The target was the crossover junction endodeoxyribonuclease RuvC from unclassified Candidatus Peregrinibacteria.

Target sequence: MRVIGIDPGIERTGFAVLEQDKNGTPQLLDYGCIYTSKEHEFPARLAALAADIKSILLQWKPTAAGIEQLFFTTNVRTAMRVSQARGVVVELLEEYGVTIMEINPSHIKMAVTGSGRADKVQVKKMLQYLLGVSPKNDDTADAIACGICLLSSLKLHGQAESAPAD

Starting minibinder sequence: MSERERRRRRFRRLARELFREIARGETGTARYEEAADELAALLAEEGGEELKPEFKAFVQLAEAPHRLDLDSDEALDAKIEEVARR

Structure prediction before any mutation:
Amino acid sequence: MRVIGIDPGIERTGFAVLEQDKNGTPQLLDYGCIYTSKEHEFPARLAALAADIKSILLQWKPTAAGIEQLFFTTNVRTAMRVSQARGVVVELLEEYGVTIMEINPSHIKMAVTGSGRADKVQVKKMLQYLLGVSPKNDDTADAIACGICLLSSLKLHGQAESAPAD
Amino acid sequence: MSERERRRRRFRRLARELFREIARGETGTARYEEAADELAALLAEEGGEELKPEFKAFVQLAEAPHRLDLDSDEALDAKIEEVARR
């Protein structure tokens, strides 16, 4: 089972590719942050994001993707920009047959730290402990945490295709 | 018509316009930016906080408008109200 966690944004999009080994231990195969320049027009920034996501999907061929549920913000422009970046990611995941799982932020925190109310510092410390990684930015850390949560959820349910049949 | 009803009517108009611009791939145009500014102003007005659930629902739906297969403005309105109640 290979999954991708994604934290979409227009300037920065975090991603992480994770897989369980034969013993069920999570392995971080790839992770990083996709950047787009404010100097480019918005459609060109969306196209650049799409090209990078497409490249990652073609390289790793995950079967499921985790994306954090939208957090409400009072900043309309920020909310719309994030939504459009998410739309690019969602459309590509659909095109490549990747099952999309929208994940509650508290479930992500619970899966990584054991507390649904953990802060960013606590999440990052646990990523270092669990995977030996210290991501430099929050977008990458959030993507890794999302991927861990997705992997744990799928392991707990056995197989995703069996669970939703009911 | 009450102030609450006037705000909701304005919200529907702006949401419909933004949805169309996004669905056409015309984000970043002056038309899109003006509608986004008007929506921000509407949410900042006294009483505008009542629209936060509908705005959150709209943002979710506008993420991938082609997945919704909506055939009218009224269908969008109804879907926003449905999602906002969650």
């Amino acid at each position: 089972m290979r999954v991708i966690g994604i934290d979409p944004g227009i300037e920065r999009t975090g991603f992480a590719v994770l897989e369980q080994d034969k013993n069920g231990t999570p392995q971080l195969l790839d992770y990083g942050c996709i950047y787009t320049s404010k100097e480019h027009e918005f459609p060109a920034r969306l196209a650049a994001l799409a090209a990078d996501i497409k490249s990652i999907l073609l390289q790793w061929k995950p079967t499921a993707a985790g994306i954090e549920q939208l957090f409400f913000t009072t900043n309309v422009r920020t909310a719309m920009r994030v939504s459009q970046a998410r739309g690019v990611v969602v459309e590509l995941l659909e095109e490549y047959g990747v099952t999309i799982m929208e994940i509650n932020p508290s479930h992500i925190k619970m899966a990584v730290t054991g507390s649904g109310r953990a802060d960013k510092v606590q999440v990052k410390k646990m990523l270092q402990y669990l995977l030996g990684v210290s991501p430099k930015n929050d977008d990458t850390a959030d993507a890794i945490a999302c991927g861990i949560c997705l992997l744990s959820s799928l392991k707990l349910h056995g197989q995703a295709e069996s669970a939703p049949a009911d | 018509m009450s102030e609450r009803e006037r705000r909701r009517r304005r919200f529907r108009r702006l949401a419909r316009e933004l949805f169309r611009e996004i669905a056409r791939g015309e984000t970043g145009t002056a038309r899109y930016e003006e509608a986004a500014d008007e929506l921000a102003a509407l949410l900042a007005e006294e009483g505008g906080e009542e629209l936060k659930p509908e705005f959150k629902a709209f943002v979710q739906l506008a993420e991938a408008p082609h997945r919704l297969d909506l055939d009218s403005d009224e269908a969008l309105d109804a879907k926003i109200e449905e999602v906002a109640r969650r």

All structures and binding outcomes described here were computed from models of the binder–target complex, not measured.

## Candidate 1

Y32L/D37G was predicted to reduce binding greatly. On helix 2 of the starting binder, Tyr32 had hydrogen-bonded to target Gln84, and Asp37 had formed a salt bridge with target Arg77. Neither leucine nor glycine has a side chain capable of those interactions, and glycine can also destabilize a helix. The mutant could not be placed reliably on the target, so these explanations remained inferences. The starting design stayed the running best.

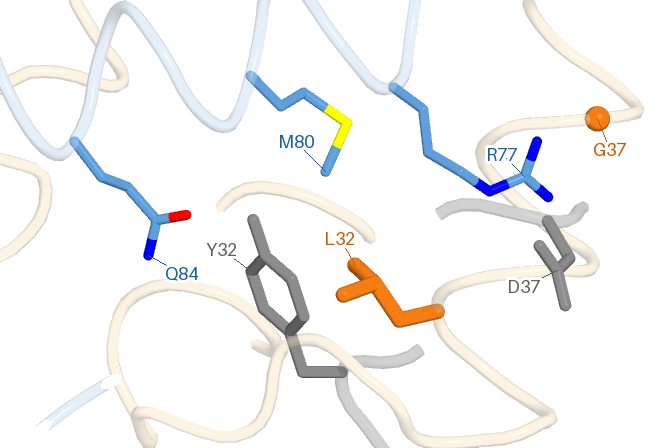
Y32L/D37G near target Arg77, Met80 and Gln84, with old side chains in gray, new ones in orange and target residues in blue. Here and below, any dashes link polar atoms that lie close in one sampled model; a bond that most other predictions lack is treated as absent in the text.

## Candidate 2

Relative to the running best, T27A/L43I weakened the predicted interaction. Thr27, in the loop following binder helix 1, had rested against target Phe42 and Gln84 and hydrogen-bonded to the latter. Leu43 on helix 2 had only grazed target Val76. Removing the threonine hydroxyl was a plausible cost, but the modeled binding mode was too uncertain to confirm it, and both mutations were discarded.

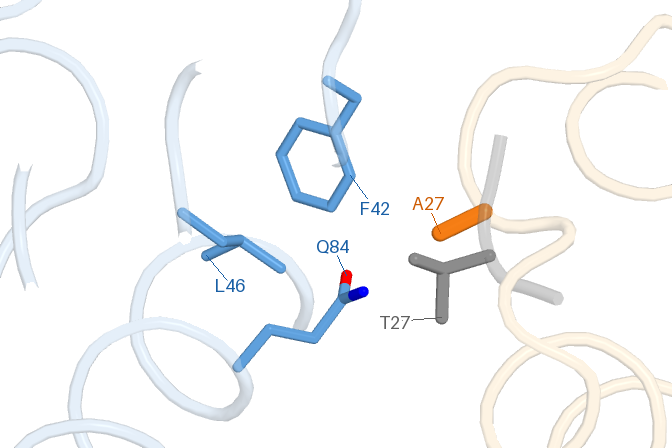
T27A with target Phe42, Leu46 and Gln84.

## Candidate 3

The binder bearing A40S/K52L/F58L was predicted to engage the target far more tightly than the running best. On binder helix 2, Ala40 had simply lain against target Val76, whereas Ser40 hydrogen-bonded to its backbone. A small hydroxyl may suit this spot, where a target loop turns into a helix and backbone groups are accessible. On helix 3, the new leucines kept their predecessors' partners, Leu52 meeting target Phe72 and Leu58 target Met80.

Elsewhere, binder Glu33 gained a salt bridge to target Arg81, while the binder's Tyr32 and Arg67 lost their links to target Gln84 and Glu94, respectively. No single mutation could be credited, and all three were carried forward.

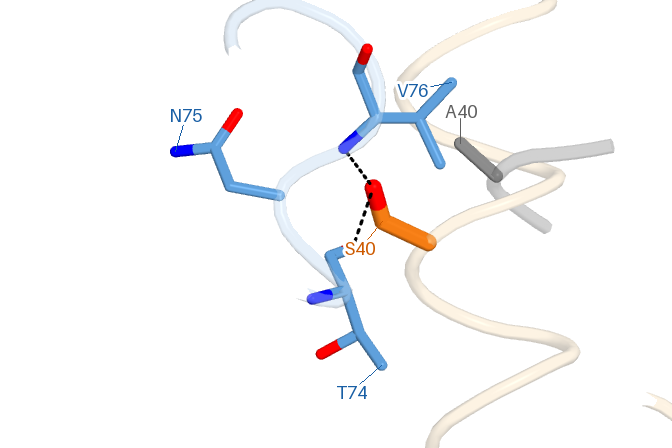
A40S beside target Thr74, Asn75 and Val76.

## Candidate 4

Following S40V/F55R/E63F, the binder was expected to bind much less tightly. Valine removed the hydroxyl that had reached the backbone of target Val76. Arginine put a charge where binder Phe55, on helix 3, had nestled against target Phe72 and Val76. Phenylalanine replaced binder Glu63, which had touched target Ser83 and Gly87 and paired with Arg86. Any of these mismatches could have contributed, but no dependable arrangement of the complex emerged. None was kept.

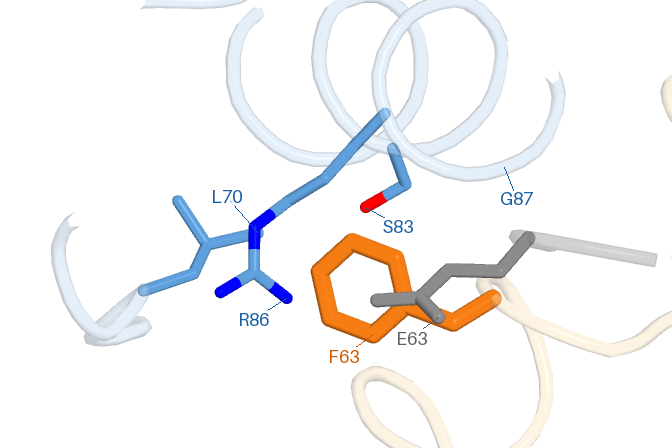
E63F with target Leu70, Ser83, Arg86 and Gly87.

## Candidate 5

In the model, the binder bearing F19Y/Y32H/K56R stuck to the target less well than the running best. Binder Phe19 on helix 1 had brushed target Met80, and Tyr32 had lightly touched target Arg77, Met80 and Arg81. Neither replacement held a persistent contact. Arg56 on binder helix 3 lay against target Phe72, as the lysine had. Such small contact changes did not clearly explain the decline, and the set was dropped.

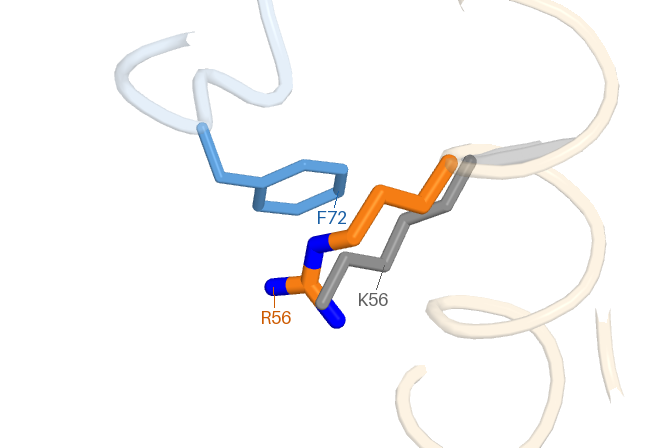
K56R next to target Phe72.

## Candidate 6

The prediction for L43R/L58I/E63D was much poorer binding, although the main contacts survived. Binder Arg43 reached target Phe72, whereas leucine had skimmed Thr74 and Val76, and binder Ile58 still met target Met80. The shorter Asp63 kept the salt bridge to target Arg86 and the backbone hydrogen bond with Ser83, but no longer fitted against Ser83 and Gly87. That looser fit, a charge beside a nonpolar patch, or isoleucine's lower helix propensity might have been responsible. The running best was unchanged.

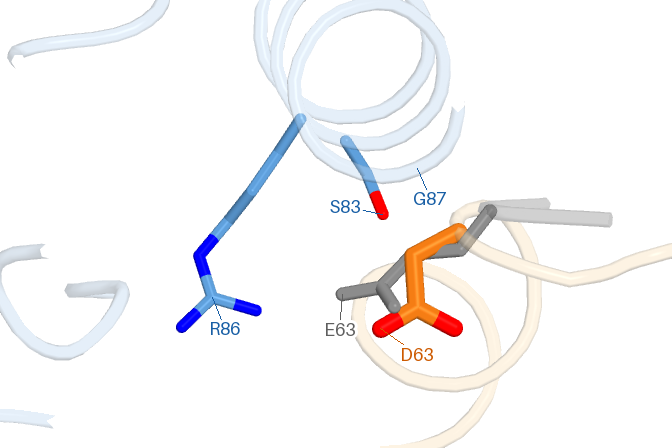
E63D facing target Ser83, Arg86 and Gly87.

## Candidate 7

G25L/T27F/L39I was predicted to reduce binding. In the binder loop, Leu25 made only the glancing contact with target Pro43 that glycine had made, while Phe27 extended the packing at its position from target Phe42 to Gln84. On binder helix 2, Ile39 preserved the contact with target Val76. The contacts did not account for the loss, though the loop may have needed glycine's flexibility or threonine's hydroxyl. The mutations were not retained.

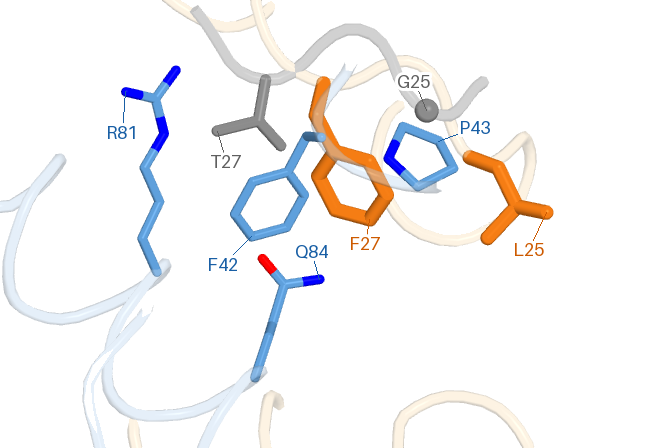
G25L/T27F near target Phe42, Pro43, Arg81 and Gln84.

## Candidate 8

Relative to the running best, A44R/I80S made the modeled interaction far weaker. Unlike alanine, Arg44 on binder helix 2 reached target Thr74, leaning on it and hydrogen-bonding to its backbone. Position 80, on binder helix 4, had no lasting target contact as either residue. Meanwhile, binder Glu63 lost its backbone hydrogen bond with target Ser83 and its contact with Gly87. Replacing a hydrophobic isoleucine with serine may have loosened the binder's fold, or the arginine may have shifted its seating. Both were rejected.

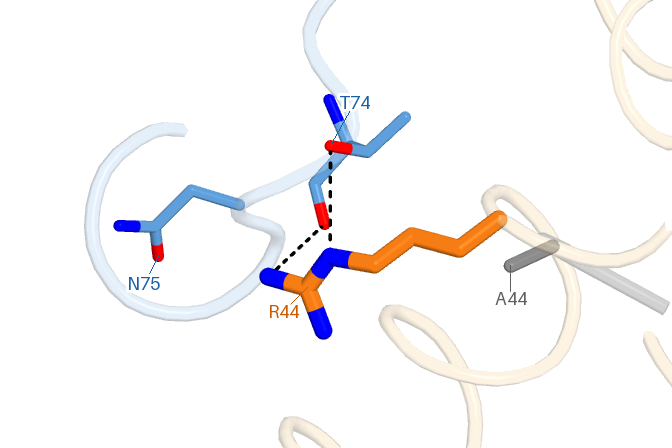
A44R beside target Thr74 and Asn75.

## Candidate 9

The binder bearing G28E/D37G was predicted to engage the target about as tightly as the running best. In the binder loop, Gly28 had grazed target Arg81, whereas Glu28 sat near the like charge of target Glu41. Binder Gly37 gave up the salt bridge to target Arg77, and binder Thr27 gained a backbone hydrogen bond with target Arg81. The Asp37 bridge thus appeared dispensable here, which pointed tentatively toward Y32L in candidate 1, although the backgrounds differed. Neither mutation was adopted.

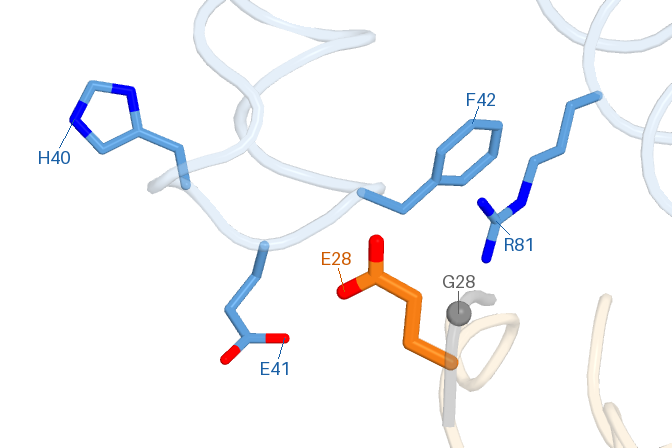
G28E among target His40, Glu41, Phe42 and Arg81.

## Candidate 10

Following I22T/Q60Y, the binder was expected to hold the target less tightly. Thr22 on binder helix 1 still met target Gln84, but offered less nonpolar surface than isoleucine. Tyr60 on helix 3 found no stable partner, whereas glutamine had brushed target Ser83. Binder Val59 gained contact with target Ala79, while binder Glu63 stopped packing against target Ser83. These modest shifts gave no clear cause, and the pair was set aside.

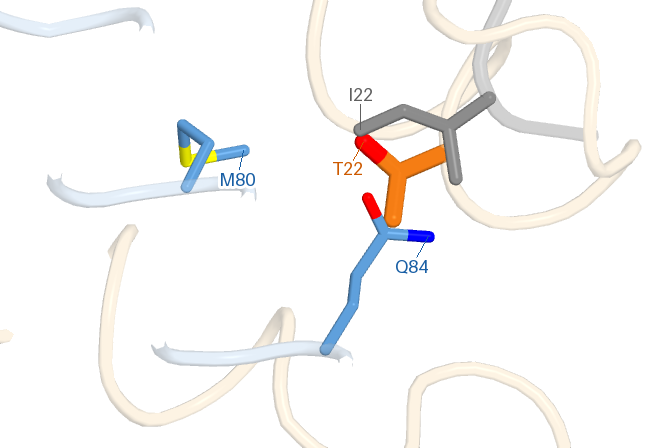
I22T with target Met80 and Gln84.

## Candidate 11

The binder bearing Q60E/A64F was predicted to stick to the target better than the running best. Ala64, in the loop after binder helix 3, had made no sustained contact, but Phe64 spread across target Gly87, Val90 and Glu91. Because glycine lacks a side chain, it plausibly left room on the target helix for a ring to settle beside the valine. Binder position 60 exchanged its light touch on target Ser83 for packing against Phe72. Either mutation could have helped, and both entered the running best.

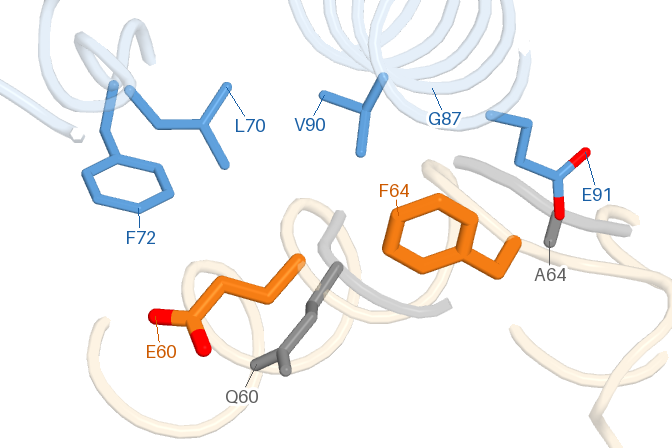
Q60E/A64F with target Leu70, Phe72, Gly87, Val90 and Glu91.

## Candidate 12

For L18F/I22T/L39H, the computed result was far poorer binding. On binder helix 1, Phe18 pressed against target Met80, whereas leucine had only grazed Val76, and Thr22 largely lost isoleucine's contact with target Gln84. Binder His39 remained against target Val76, a polar ring now facing a hydrophobic side chain. I22T had appeared in an earlier decline, suggesting a preference for isoleucine, but it was never tested alone. None of these mutations advanced.

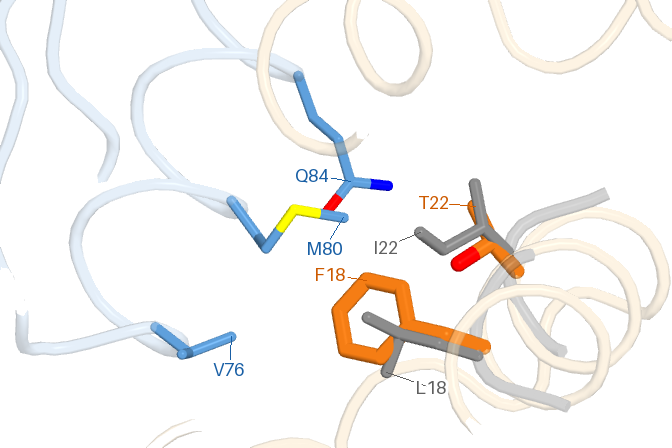
L18F/I22T near target Val76, Met80 and Gln84.

## Candidate 13

E21G/E33D was predicted to enhance binding. Position 21 on binder helix 1 had no regular target contact before or after. On helix 2, Asp33 reproduced glutamate's packing on target Arg77 and its salt bridges to Arg77 and Arg81. Binder Thr27 regained its packing and hydrogen bond with target Gln84, while binder His66 lost a hydrogen bond to target Glu91. The shorter acid may have held the arginines with less flexibility, but the contacts did not establish the source of the gain. Both mutations were carried forward.

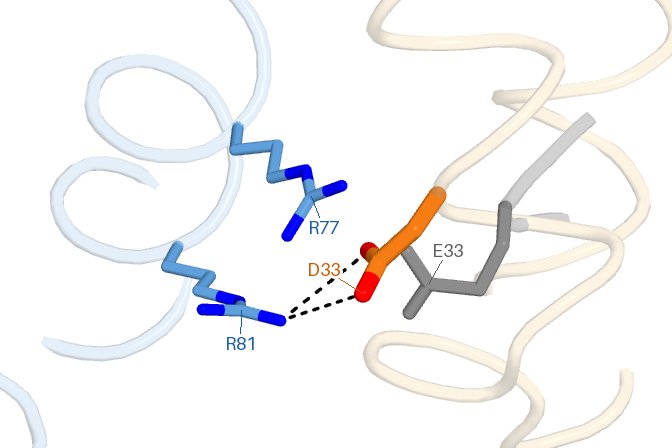
E33D facing target Arg77 and Arg81.

## Candidate 14

Relative to the running best, T27S/E60D/E63Q left the predicted interaction about equally strong. Binder Ser27 kept the contact with target Phe42 and the hydrogen bond to Gln84, though it no longer packed against Gln84. Binder position 60, by then only skimming target Leu70, remained marginal as aspartate. Binder Gln63 stayed against target Ser83 and Gly87 and replaced the Arg86 salt bridge with a hydrogen bond. Alongside candidate 6, this hinted that reach mattered more than charge at position 63. The running best stood.

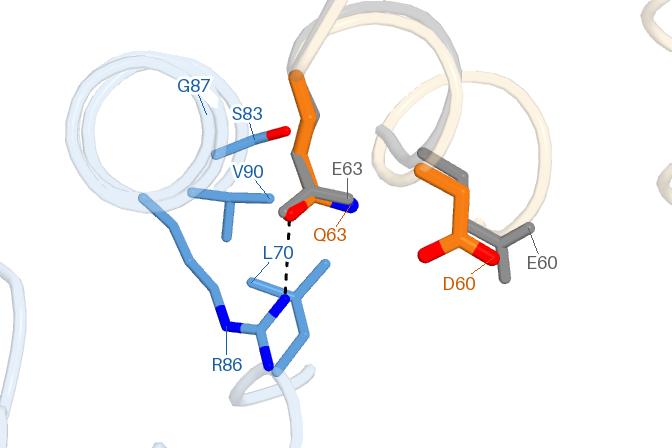
E60D/E63Q with target Leu70, Ser83, Arg86, Gly87 and Val90.

## Candidate 15

The binder bearing G28A/L43I/R67Q was predicted to engage the target far less tightly than the running best. Arg67, in the loop after binder helix 3, had formed salt bridges with target Glu91 and Glu94, which neutral glutamine could not replace. Binder Ile43 made only slight contact with target Thr74, against which leucine had packed. Binder Ala28 lost glycine's faint contact with target Arg81, and the adjacent Thr27 let go of target Gln84. Several losses probably added together, and the set was discarded.

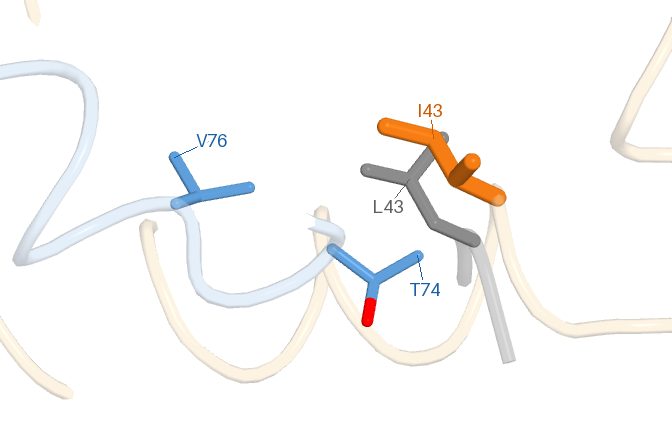
L43I beside target Thr74 and Val76.

## Candidate 16

Following E63Q/F64V, the binder was expected to bind about as tightly as the running best. Binder Gln63 again hydrogen-bonded to target Arg86. Binder Val64 gave up the ring's packing across target Gly87, Val90 and Glu91, merely brushing the last. New contacts may have compensated, as binder Phe55 met target Thr74 and binder His66 hydrogen-bonded to target Glu91. The ring at position 64 therefore did not appear essential. Neither mutation was kept.

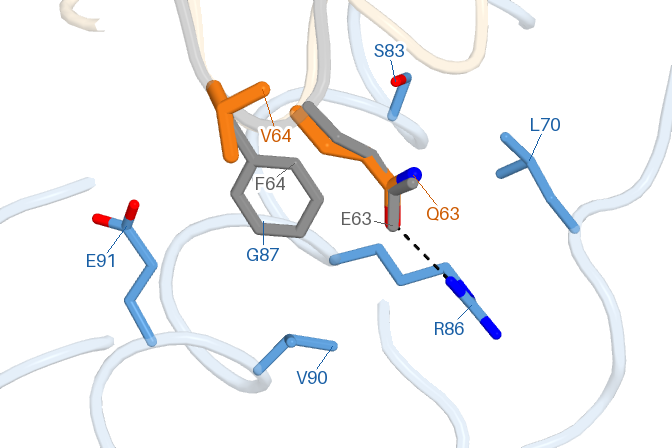
E63Q/F64V with target Leu70, Ser83, Arg86, Gly87, Val90 and Glu91.

## Final design and target preferences

The best design overall was candidate 13, which carried E21G/E33D/A40S/K52L/F58L/Q60E/A64F. Its interface was modeled with confidence, and it was predicted to bind far better than the starting design.

Final sequence: MSERERRRRRFRRLARELFRGIARGETGTARYDEAADELSALLAEEGGEELLPEFKALVELAEFPHRLDLDSDEALDAKIEEVARR

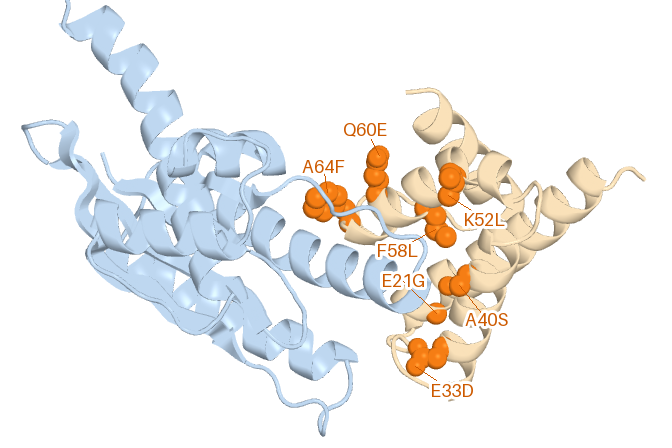
The whole final complex, with the target in pale blue, the binder in pale orange and side chains that differ from the start as orange spheres.

Because mutations were always tested in groups, the preferences of individual positions remained inferences. The predictions favored a hydrophobic center, with binder Leu39, Phe55, Leu58 and Val59 covering target Leu70, Phe72, Val76, Ala79 and Met80. Beside it, they favored Leu43 against target Thr74 and a small hydroxyl at position 40 to reach the backbone of target Thr74 and Val76. Target Gln84 was best served by binder Ile22 together with threonine or serine at position 27.

Around this center, the predictions favored complementary polar groups: an acid at binder position 33 for target Arg77 and Arg81, glutamate or glutamine at 63 for target Arg86, and arginine at 67 for target Glu91 and Glu94. Phenylalanine at binder position 64 filled the surface near target Gly87 and Val90, but both it and the Asp37 salt bridge could be lost without a clear predicted penalty.

The changes to avoid, as far as the predictions showed, were polar or charged residues in the hydrophobic center, loss of the hydroxyl at position 27 or 40, isoleucine or arginine at 43, a shorter or aromatic residue at 63, and loss of the positive charge at 67. Bulky residues that added contacts did not reliably improve predicted binding.